# Comparing nanobody mutants against a DUF11 domain-containing protein

The target is a DUF11 domain-containing protein from Thermaceae.

Target sequence: MMKHFGWRFATGLLCLIGLALAQASSDIRLDLKAFRVVSVQEQNRTVERLEPALDAKPGQVIQYQLTALNTLTSPLRRVALVIPIPPTTAYQAQSALPLRLGDTLVVPEFSFDGGKSYGHPPLKRKLKVVENGKEVEKEVEVKPEEYTHARWIIPQMEPQQTLTLTLRVIVR

Starting nanobody, numbered sequentially along the chain: QLQLVESGGGLVQAGGSMRLSCAASRNIYGLDIGWHRQAPGKQRELVAKIGIFITIYADSVKGRFTISRDNTKNTVYLQMNSLKVEDTAVYYCAASDGSSTKDYWGQGTQVTVSS

Predicted structure:
């Protein structure tokens, strides 16, 4: 009796005291999913299908989907949601979708320096080069394949609101 | 076992700035780490949190606070600017592994903002 009964009620008793100390839940619930994008021919048309990304080979396209849920009863402001781009992949240009929130359009920004700084494409870096014997500073476009992170800045995320962000990468 | 140690608290005048640090006993790369605060007679509230996929701030800090992390030092920082008397509280560092039901808490550091 006590082993079977005590197991269930001991868990309940831990919820009263132990859960109050050990079980603070996340204020934002995050779920990241990865899908392989497969092009198939159906009735003379090319159609895209999403399959679970169990394994990935060089050249395949992977779609990442980050879902975020505000579990609080109050709004959160200036929520930065970030999808890191694995170094074994290359960001597929223009695949990160803007997010519409009422009258606001949240356009993603990107980093090429490990998330230290962000901007909207086309991104530029400054290089010091020697041309004709003179040191010159030139701006060079950063290619999408060099991007390391994508970020959406959400002005306000309402209680219980769920947002889904997507982008695609190509396996190197 | 994860241990979190806060530092940097103290007394500051309203309008001033203060930086809190939270040193972790192990690598923090995959953790969501942030700050909560509890003022006398009030419930603990989220201040800011940072992880691989997210950075969030409570409405009450409205861009006055900036959270950052240094993975090489296993440390999370909270830069607090334009401090107000109502920011007076004990500030706690807390961490979780994202979807876990188990959180880790530091001992807390007092921040007192005088008028």
């Amino acid at each position: 009796m006590m082993k079977h009964f005590g197991w269930r009620f001991a868990t309940g008793l831990l919820c009263l005291i132990g859960l109050a100390l050990a079980q603070a839940s996340s204020d934002i619930r995050l779920d990241l999913k990865a899908f392989r994008v497969v092009s198939v021919q159906e009735q003379n048309r090319t159609v895209e299908r999403l399959e679970p990304a169990l394994d990935a080979k060089p050249g395949q396209v992977i779609q990442y989907q980050l879902t975020a849920l505000n579990t609080l009863t109050s709004p959160l402001r200036r929520v930065a949601l970030v999808i890191p781009i694995p170094p074994t992949t290359a960001y597929q240009a223009q695949s990160a979708l803007p997010l519409r929130l009422g009258d606001t359009l949240v356009v993603p920004e990107f980093s090429f320096d490990g998330g230290k700084s962000y901007g909207h494409p086309p991104l530029k870096r400054k290089l010091k080069v020697v041309e004709n014997g003179k040191e010159v500073e030139k701006e060079v476009e950063v290619k999408p394949e060099e991007y390391t992170h994508a970020r959406w800045i959400i002005p306000q995320m309402e209680p219980q609101q769920t947002l889904t962000l997507t982008l695609r990468v190509i396996v190197r | 076992q994860l241990q979190l140690v806060e530092s940097g608290g103290g007394l500051v005048q309203a309008g001033g700035s203060m930086r809190l640090s939270c040193a972790a006993s192990r690598n923090i790369y995959g953790l969501d780490i942030g700050w909560h605060r509890q003022a006398p007679g009030k419930q603990r509230e989220l201040v800011a949190k940072i992880g691989i996929f997210i950075t969030i701030y409570a409405d009450s800090v409205k861009g006055r606070f900036t959270i950052s992390r240094d993975n090489t030092k296993n440390t999370v920082y909270l830069q607090m600017n334009s401090l107000k008397v109502e920011d007076t509280a004990v500030y706690y560092c807390a961490a979780s592994d994202g979807s876990s039901t188990k959180d880790y808490w530091g001992q807390g550091t007092q921040v007192t903002v005088s008028s």

All structures here are computed, and every effect on binding is an estimate that has not been tested by experiment.

Mutant 1. Changing the nanobody's threonine 55 to isoleucine in CDR2 and threonine 101 to aspartate in CDR3 leaves predicted binding about the same. One mutation removes a hydroxyl group and the other adds a negative charge, but neither design can be placed reliably on the target, so there are no contacts to compare. The starting design remains the current lead.

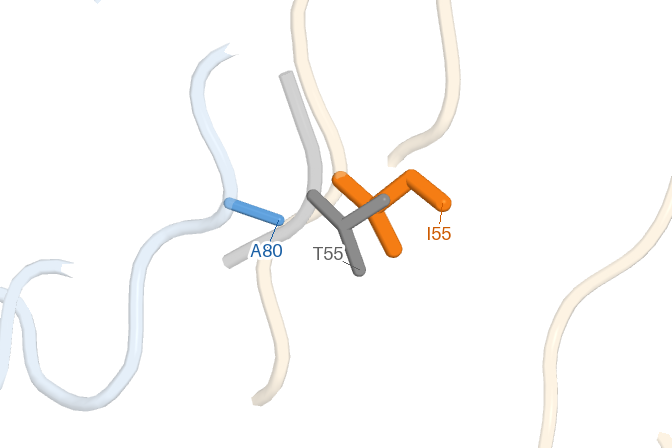
Threonine 55 to isoleucine near target Ala80, with the old side chain in gray, the new one in orange and the target in blue. The close-ups each come from a single predicted structure, whose polar contacts are dashed; the discussion ignores those that don't recur across predictions.

Mutant 2. Lysine 49 to asparagine, in CDR2, gives a poorer predicted binder. A long, positively charged side chain becomes a short, neutral amide. The binding position is uncertain both before and after, which leaves the loss unexplained, and the current lead keeps Lys49.

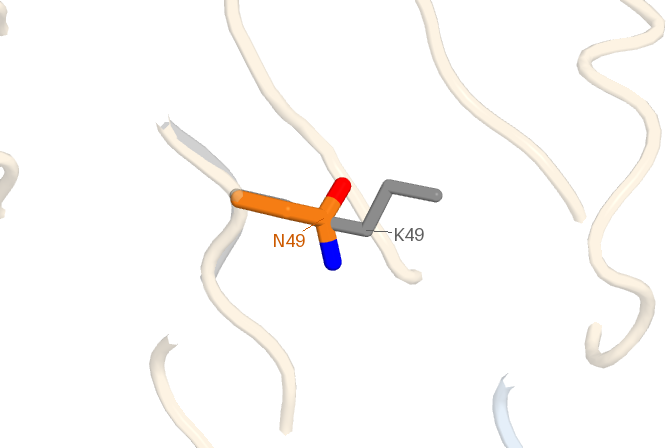
Lysine 49 to asparagine, with the old binder overlaid on the new pose and no target residue near enough to draw.

Mutant 3. With threonine 101 to proline in CDR3, predicted binding is stronger. The nanobody now takes a defined position on the target, although Pro101 makes no consistent contact there. Proline restricts the backbone, so it may help by limiting the shapes the loop can adopt. This mutant becomes the current lead.

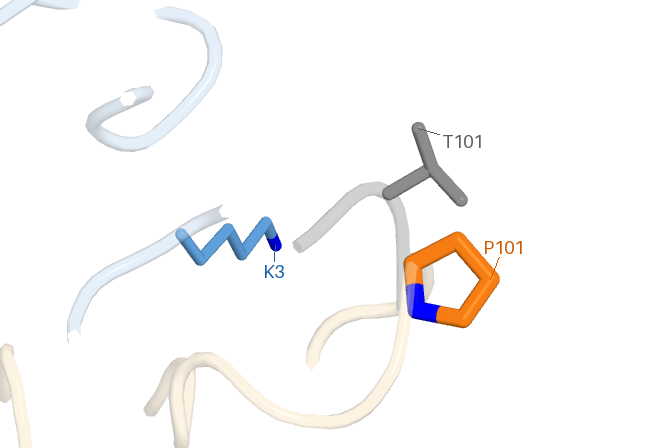
Threonine 101 to proline near target Lys3, with the old binder overlaid on the new pose.

Mutant 4. Glycine 30 to leucine, in CDR1, is far inferior by the score. The nanobody's Gly30 has no persistent contact with the target, yet replacing it leaves the complex poorly defined. The loop may need glycine's backbone freedom or lack room for leucine, but the contacts cannot settle this. Glycine is retained.

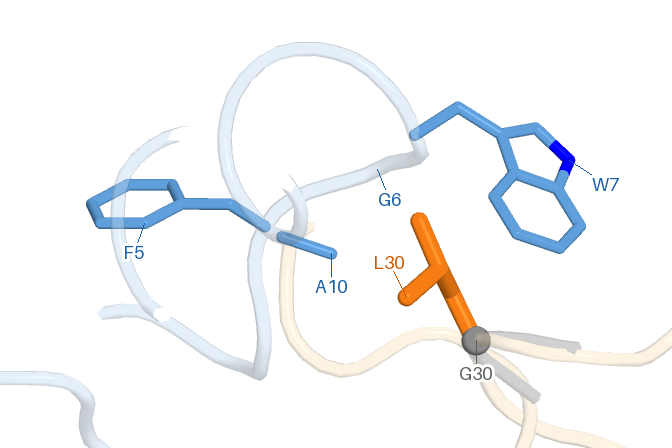
Glycine 30 to leucine, overlaid on the earlier pose, with target Phe5, Gly6, Trp7 and Ala10.

Mutant 5. Combining phenylalanine 53 to arginine with isoleucine 54 to leucine, both in CDR2, makes predicted binding much weaker. In the current lead, Phe53 rests against target Leu13, Leu21, Leu30, Leu32 and Pro84, and its backbone hydrogen bonds to that of Val82. The nanobody's Ile54 meets target Ile28, Leu30, Val79 and Leu81. The mutant has no reliable placement and is dropped. Putting a charge into this hydrophobic patch is a plausible cause, though the altered branching at position 54 may also matter.

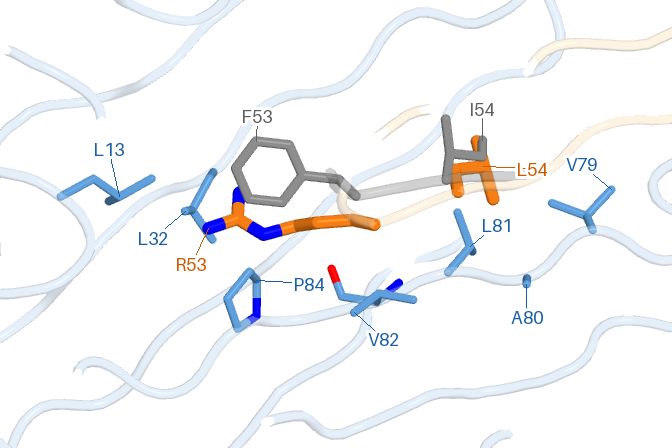
Phenylalanine 53 to arginine and isoleucine 54 to leucine, overlaid on the earlier pose, with target Leu13, Leu32, Val79, Leu81, Val82 and Pro84.

Mutant 6. Isoleucine 56 to glutamate, in CDR2, produces a much poorer predicted binder. Ile56 lies against target Ile28, Leu76 and Val79, whereas the glutamate version cannot be positioned with confidence. These nonpolar side chains probably offer a carboxylate nothing to replace the water it would lose on burial. The current lead is unchanged.

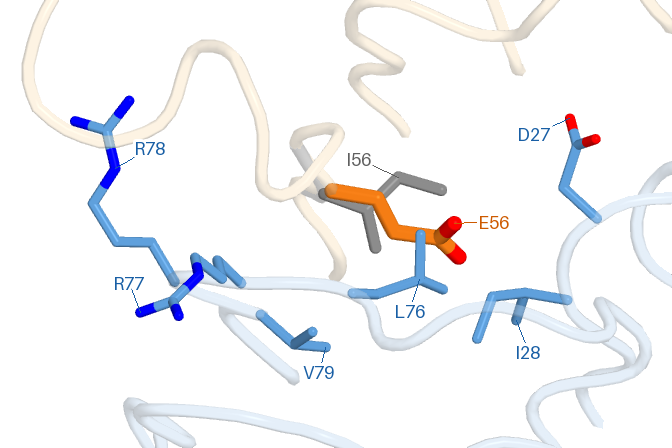
Isoleucine 56 to glutamate, overlaid on the earlier pose, with target Asp27, Ile28 and Leu76 through Val79.

Mutant 7. Isoleucine 52 to tryptophan together with isoleucine 56 to tryptophan is greatly inferior by the score. In the current lead's CDR2, Ile52 touches target Pro84 and Ile56 covers the patch formed by target Ile28, Leu76 and Val79. With both tryptophans, no dependable binding arrangement emerges. Their large rings may crowd the interface, but either mutation could be responsible, and neither is kept.

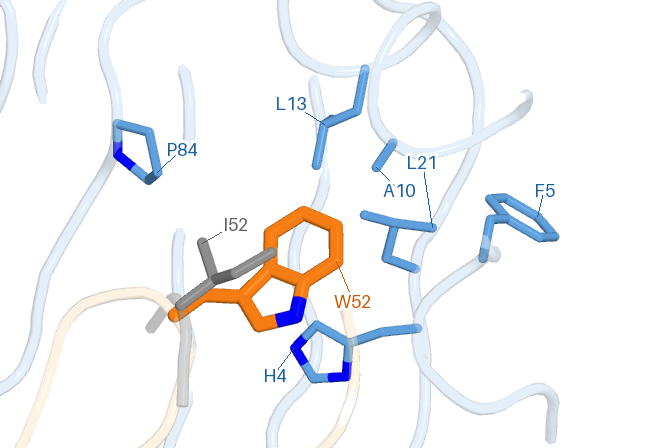
Isoleucine 52 to tryptophan, overlaid on the earlier pose, with target His4, Phe5, Ala10, Leu13, Leu21 and Pro84.

Mutant 8. Predicted binding is far weaker with aspartate 32 to glycine in CDR1 and isoleucine 54 to proline in CDR2. The nanobody's Asp32 has no regular partner on the target, while Ile54 sits among target Ile28, Leu30, Val79 and Leu81. The mutant's placement is uncertain. Proline could reduce that packing and distort the neighboring backbone, although an effect of glycine on CDR1 cannot be excluded. Both mutations are set aside.

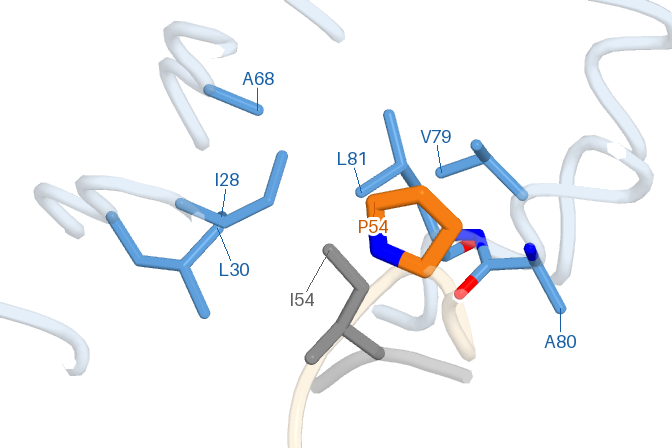
Isoleucine 54 to proline, overlaid on the earlier pose, with target Ile28, Leu30, Ala68 and Val79 through Leu81.

Mutant 9. Glycine 98 to isoleucine, in CDR3, yields a much better predicted binder. Gly98 only grazes target Lys3. In the mutant the nanobody shifts on the target, but Ile98 has no consistent contact, so direct packing does not explain the gain. A side chain branched close to the backbone may steady the loop in a useful shape. This becomes the current lead, carrying Ile98 and Pro101.

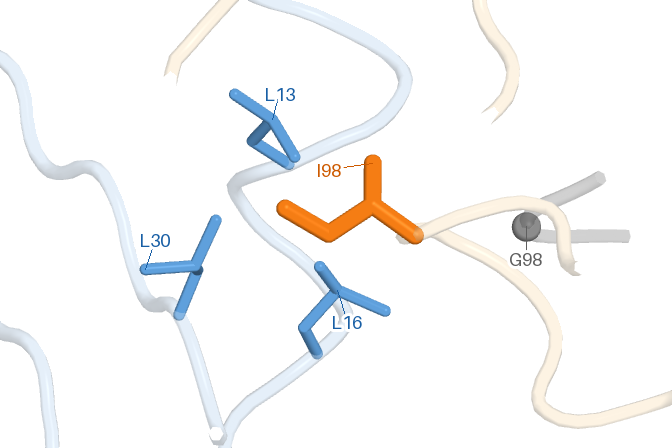
Glycine 98 to isoleucine near target Leu13, Leu16 and Leu30, with the old binder overlaid on the new pose.

Mutant 10. Changing tyrosine 57 to isoleucine in CDR2 makes predicted binding much weaker. Tyr57 lies against target Arg77 and Arg78 and shares a backbone hydrogen bond with Arg77, and Ile57 maintains none of this. The nanobody moves, its Phe65 backbone loses a hydrogen bond to target Arg78, and its Lys62 approaches that same positively charged residue. The flat ring may support this pose better than isoleucine can, and Tyr57 stays.

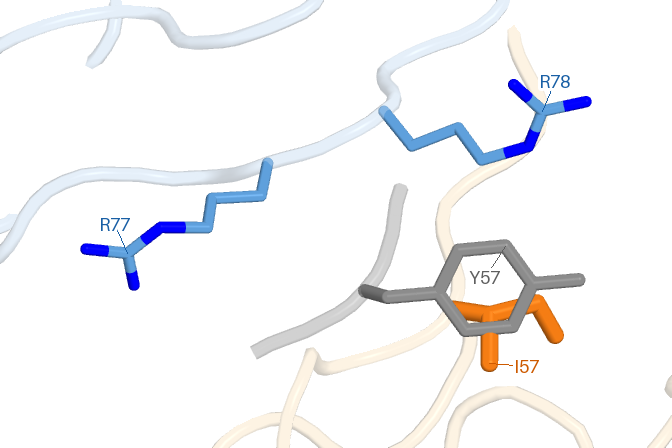
Tyrosine 57 to isoleucine beside target Arg77 and Arg78.

Mutant 11. Isoleucine 56 to tyrosine in CDR2, paired with aspartate 103 to glutamate in CDR3, is superior by the score. Tyr56 keeps the contacts with target Leu76 and Val79 but gives up Ile28. Where Asp103 has no stable partner, Glu103 lies against target Arg29 and forms a salt bridge, perhaps because it reaches one carbon farther. The pose also shifts: framework His36 hydrogen bonds to the backbone of target Ser26 and touches Asp27, while framework Leu46 trades target Asp27 for Leu72. The nanobody's Tyr57 loses its hydrogen bond to target Arg77 and its packing against Arg78. Neither mutation can be credited alone, and both pass into the current lead.

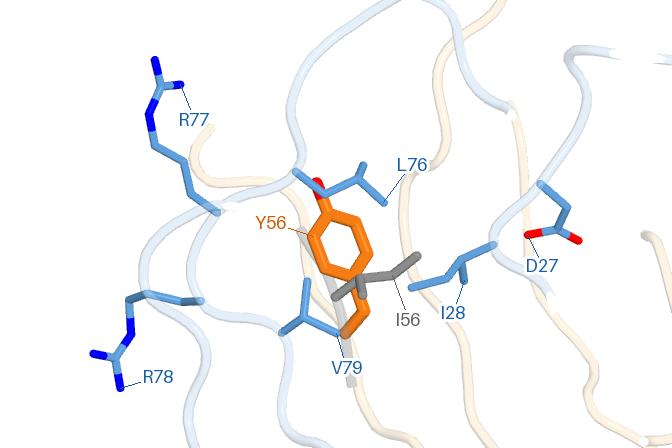
Isoleucine 56 to tyrosine with target Asp27, Ile28 and Leu76 through Val79.

Mutant 12. Isoleucine 98 to leucine gives a poorer predicted binder. In the current lead's pose, this CDR3 isoleucine spans target Leu30, Asp31 and Leu32, whereas leucine reaches only Leu30. Neighboring Ser99 also loses its packing against target Asp31 and its hydrogen bond to the Leu32 backbone. New contacts from the nanobody's Lys49 and Glu103 apparently do not compensate. Since the two side chains are isomers, shape seems to matter here beyond hydrophobicity, and Ile98 is kept.

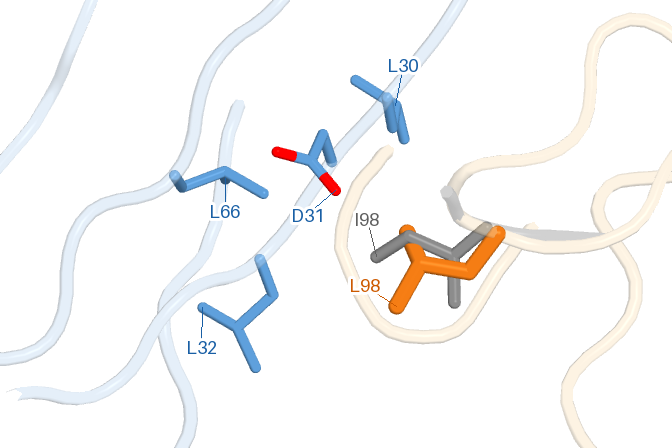
Isoleucine 98 to leucine with target Leu30, Asp31, Leu32 and Leu66.

Mutant 13. With lysine 49 to methionine and phenylalanine 53 to valine, both in CDR2, predicted binding is far weaker. Lys49 forms a salt bridge with target Asp27 and leans on Ile28, while neutral methionine only brushes the surface. Val53 preserves the backbone hydrogen bond to target Val82 and the contact with Leu66, but exchanges Leu32 and Pro84 for Leu30. The lost charge pair, the smaller hydrophobic side chain or both could account for the decline. The current lead stands.

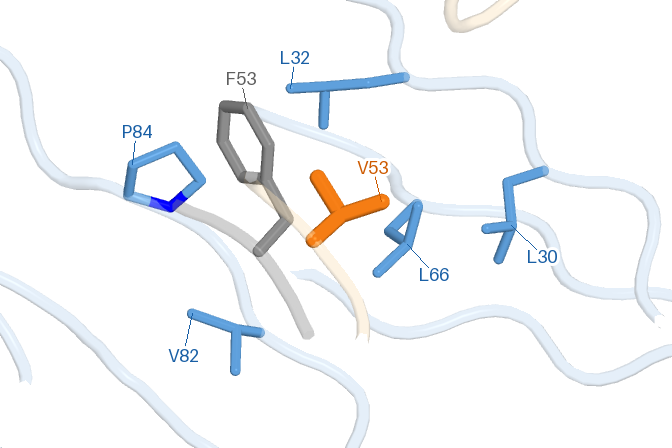
Phenylalanine 53 to valine with target Leu30, Leu32, Leu66, Val82 and Pro84.

Mutant 14. Tyrosine 56 to asparagine in CDR2 plus serine 99 to leucine in CDR3 makes a much poorer predicted binder. Tyr56 covers target Leu76 and Val79, and Ser99 hydrogen bonds to target Asp31 and the backbones of Leu30 and Leu32. The mutant cannot be placed reliably and is discarded. Asparagine may be too small and polar for its patch, and leucine too bulky beside the target strand, but their effects cannot be separated.

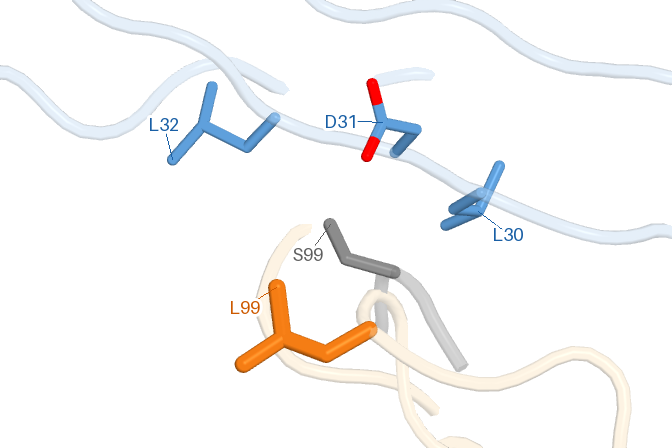
Serine 99 to leucine, overlaid on the earlier pose, with target Leu30, Asp31 and Leu32.

Mutant 15. Serine 96 to glycine, in CDR3, is inferior by the score. Ser96 makes only glancing contact with target Arg29, and glycine makes none that persists. Elsewhere, the nanobody's Ser99 loses its backbone hydrogen bond to target Leu30 and its His36 lets go of target Ser26 and Asp27, although Lys49 gains packing against that aspartate. Added flexibility may unsettle the loop and the contacts around it, so the effect is probably indirect. Ser96 remains.

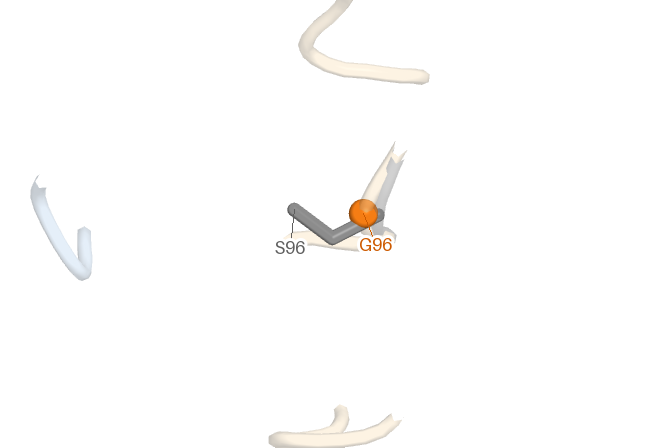
Serine 96 to glycine, with the old binder overlaid on the new pose and no target residue near enough to draw.

Mutant 16. Phenylalanine 53 to tryptophan leaves predicted binding essentially unchanged. The larger CDR2 ring still meets target Leu32 and Pro84, and the backbone hydrogen bond to Val82 survives, but contact with Leu66 is lost. The site appears to accept either aromatic residue without rewarding extra size. The current lead keeps Phe53.

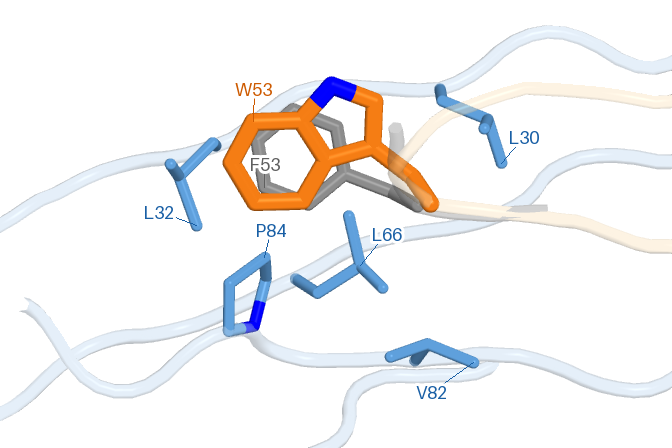
Phenylalanine 53 to tryptophan with target Leu30, Leu32, Leu66, Val82 and Pro84.

Mutant 17. Serine 99 to glycine, in CDR3, is about equal by the score. Glycine retains the backbone hydrogen bond to target Leu30 while giving up serine's contacts with Asp31 and Leu32. In the framework, His36 switches its hydrogen bond from target Ser26 to Asp27, and Trp105 loses contact with target Ser26. The serine side chain seems to add little net benefit, perhaps because its hydrogen bonds merely replace ones made with water. The mutation is not carried forward.

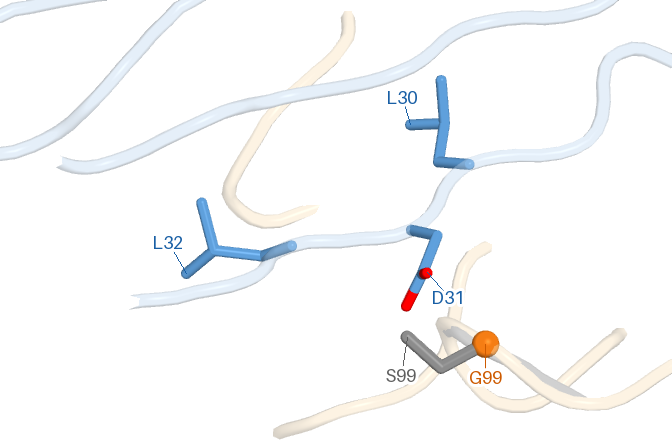
Serine 99 to glycine beside target Leu30, Asp31 and Leu32.

The best design overall is mutant 11, a far better predicted binder than the start, with a confidently modeled interface. It carries isoleucine 56 to tyrosine, glycine 98 to isoleucine, threonine 101 to proline and aspartate 103 to glutamate.

Final sequence: QLQLVESGGGLVQAGGSMRLSCAASRNIYGLDIGWHRQAPGKQRELVAKIGIFITYYADSVKGRFTISRDNTKNTVYLQMNSLKVEDTAVYYCAASDISSPKEYWGQGTQVTVSS

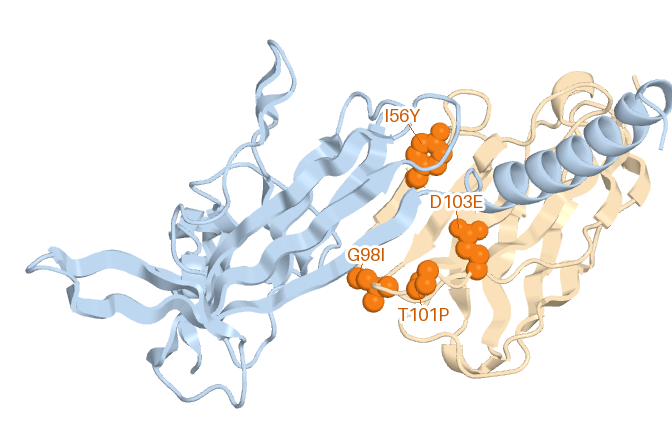
The whole final complex, with the target in pale blue, the nanobody in pale orange and side chains that differ from the start as orange spheres.

Against this target, the predictions favor a hydrophobic CDR2 laid along the strand containing target Ala80 and Val82, which make backbone hydrogen bonds with the nanobody's Thr55 and Phe53. The preferred side chains are an aromatic ring at position 53 against target Leu32 and Pro84, isoleucine at 54 among target Ile28, Leu30, Val79 and Leu81, and tyrosine or isoleucine at 56 over target Leu76 and Val79. The best design flanks these with Ile52 and Tyr57.

In CDR3, the predictions favor isoleucine at 98 against target Leu30 through Leu32, a small residue at 99 whose backbone can pair with target Leu30, and proline at 101. Complementary charges accompany this packing, with the nanobody's Lys49, Asp59 and Glu103 meeting target Asp27, Arg77 and Arg29, respectively.

The predictions disfavor charge in the hydrophobic part of CDR2, replacing Lys49 with a neutral residue, leucine at 30 or 98, isoleucine at 57 and glycine at 96. Tryptophan at 52 or 56, valine at 53, leucine or proline at 54, asparagine at 56 and leucine at 99 also warrant caution, though each appears only alongside a second mutation.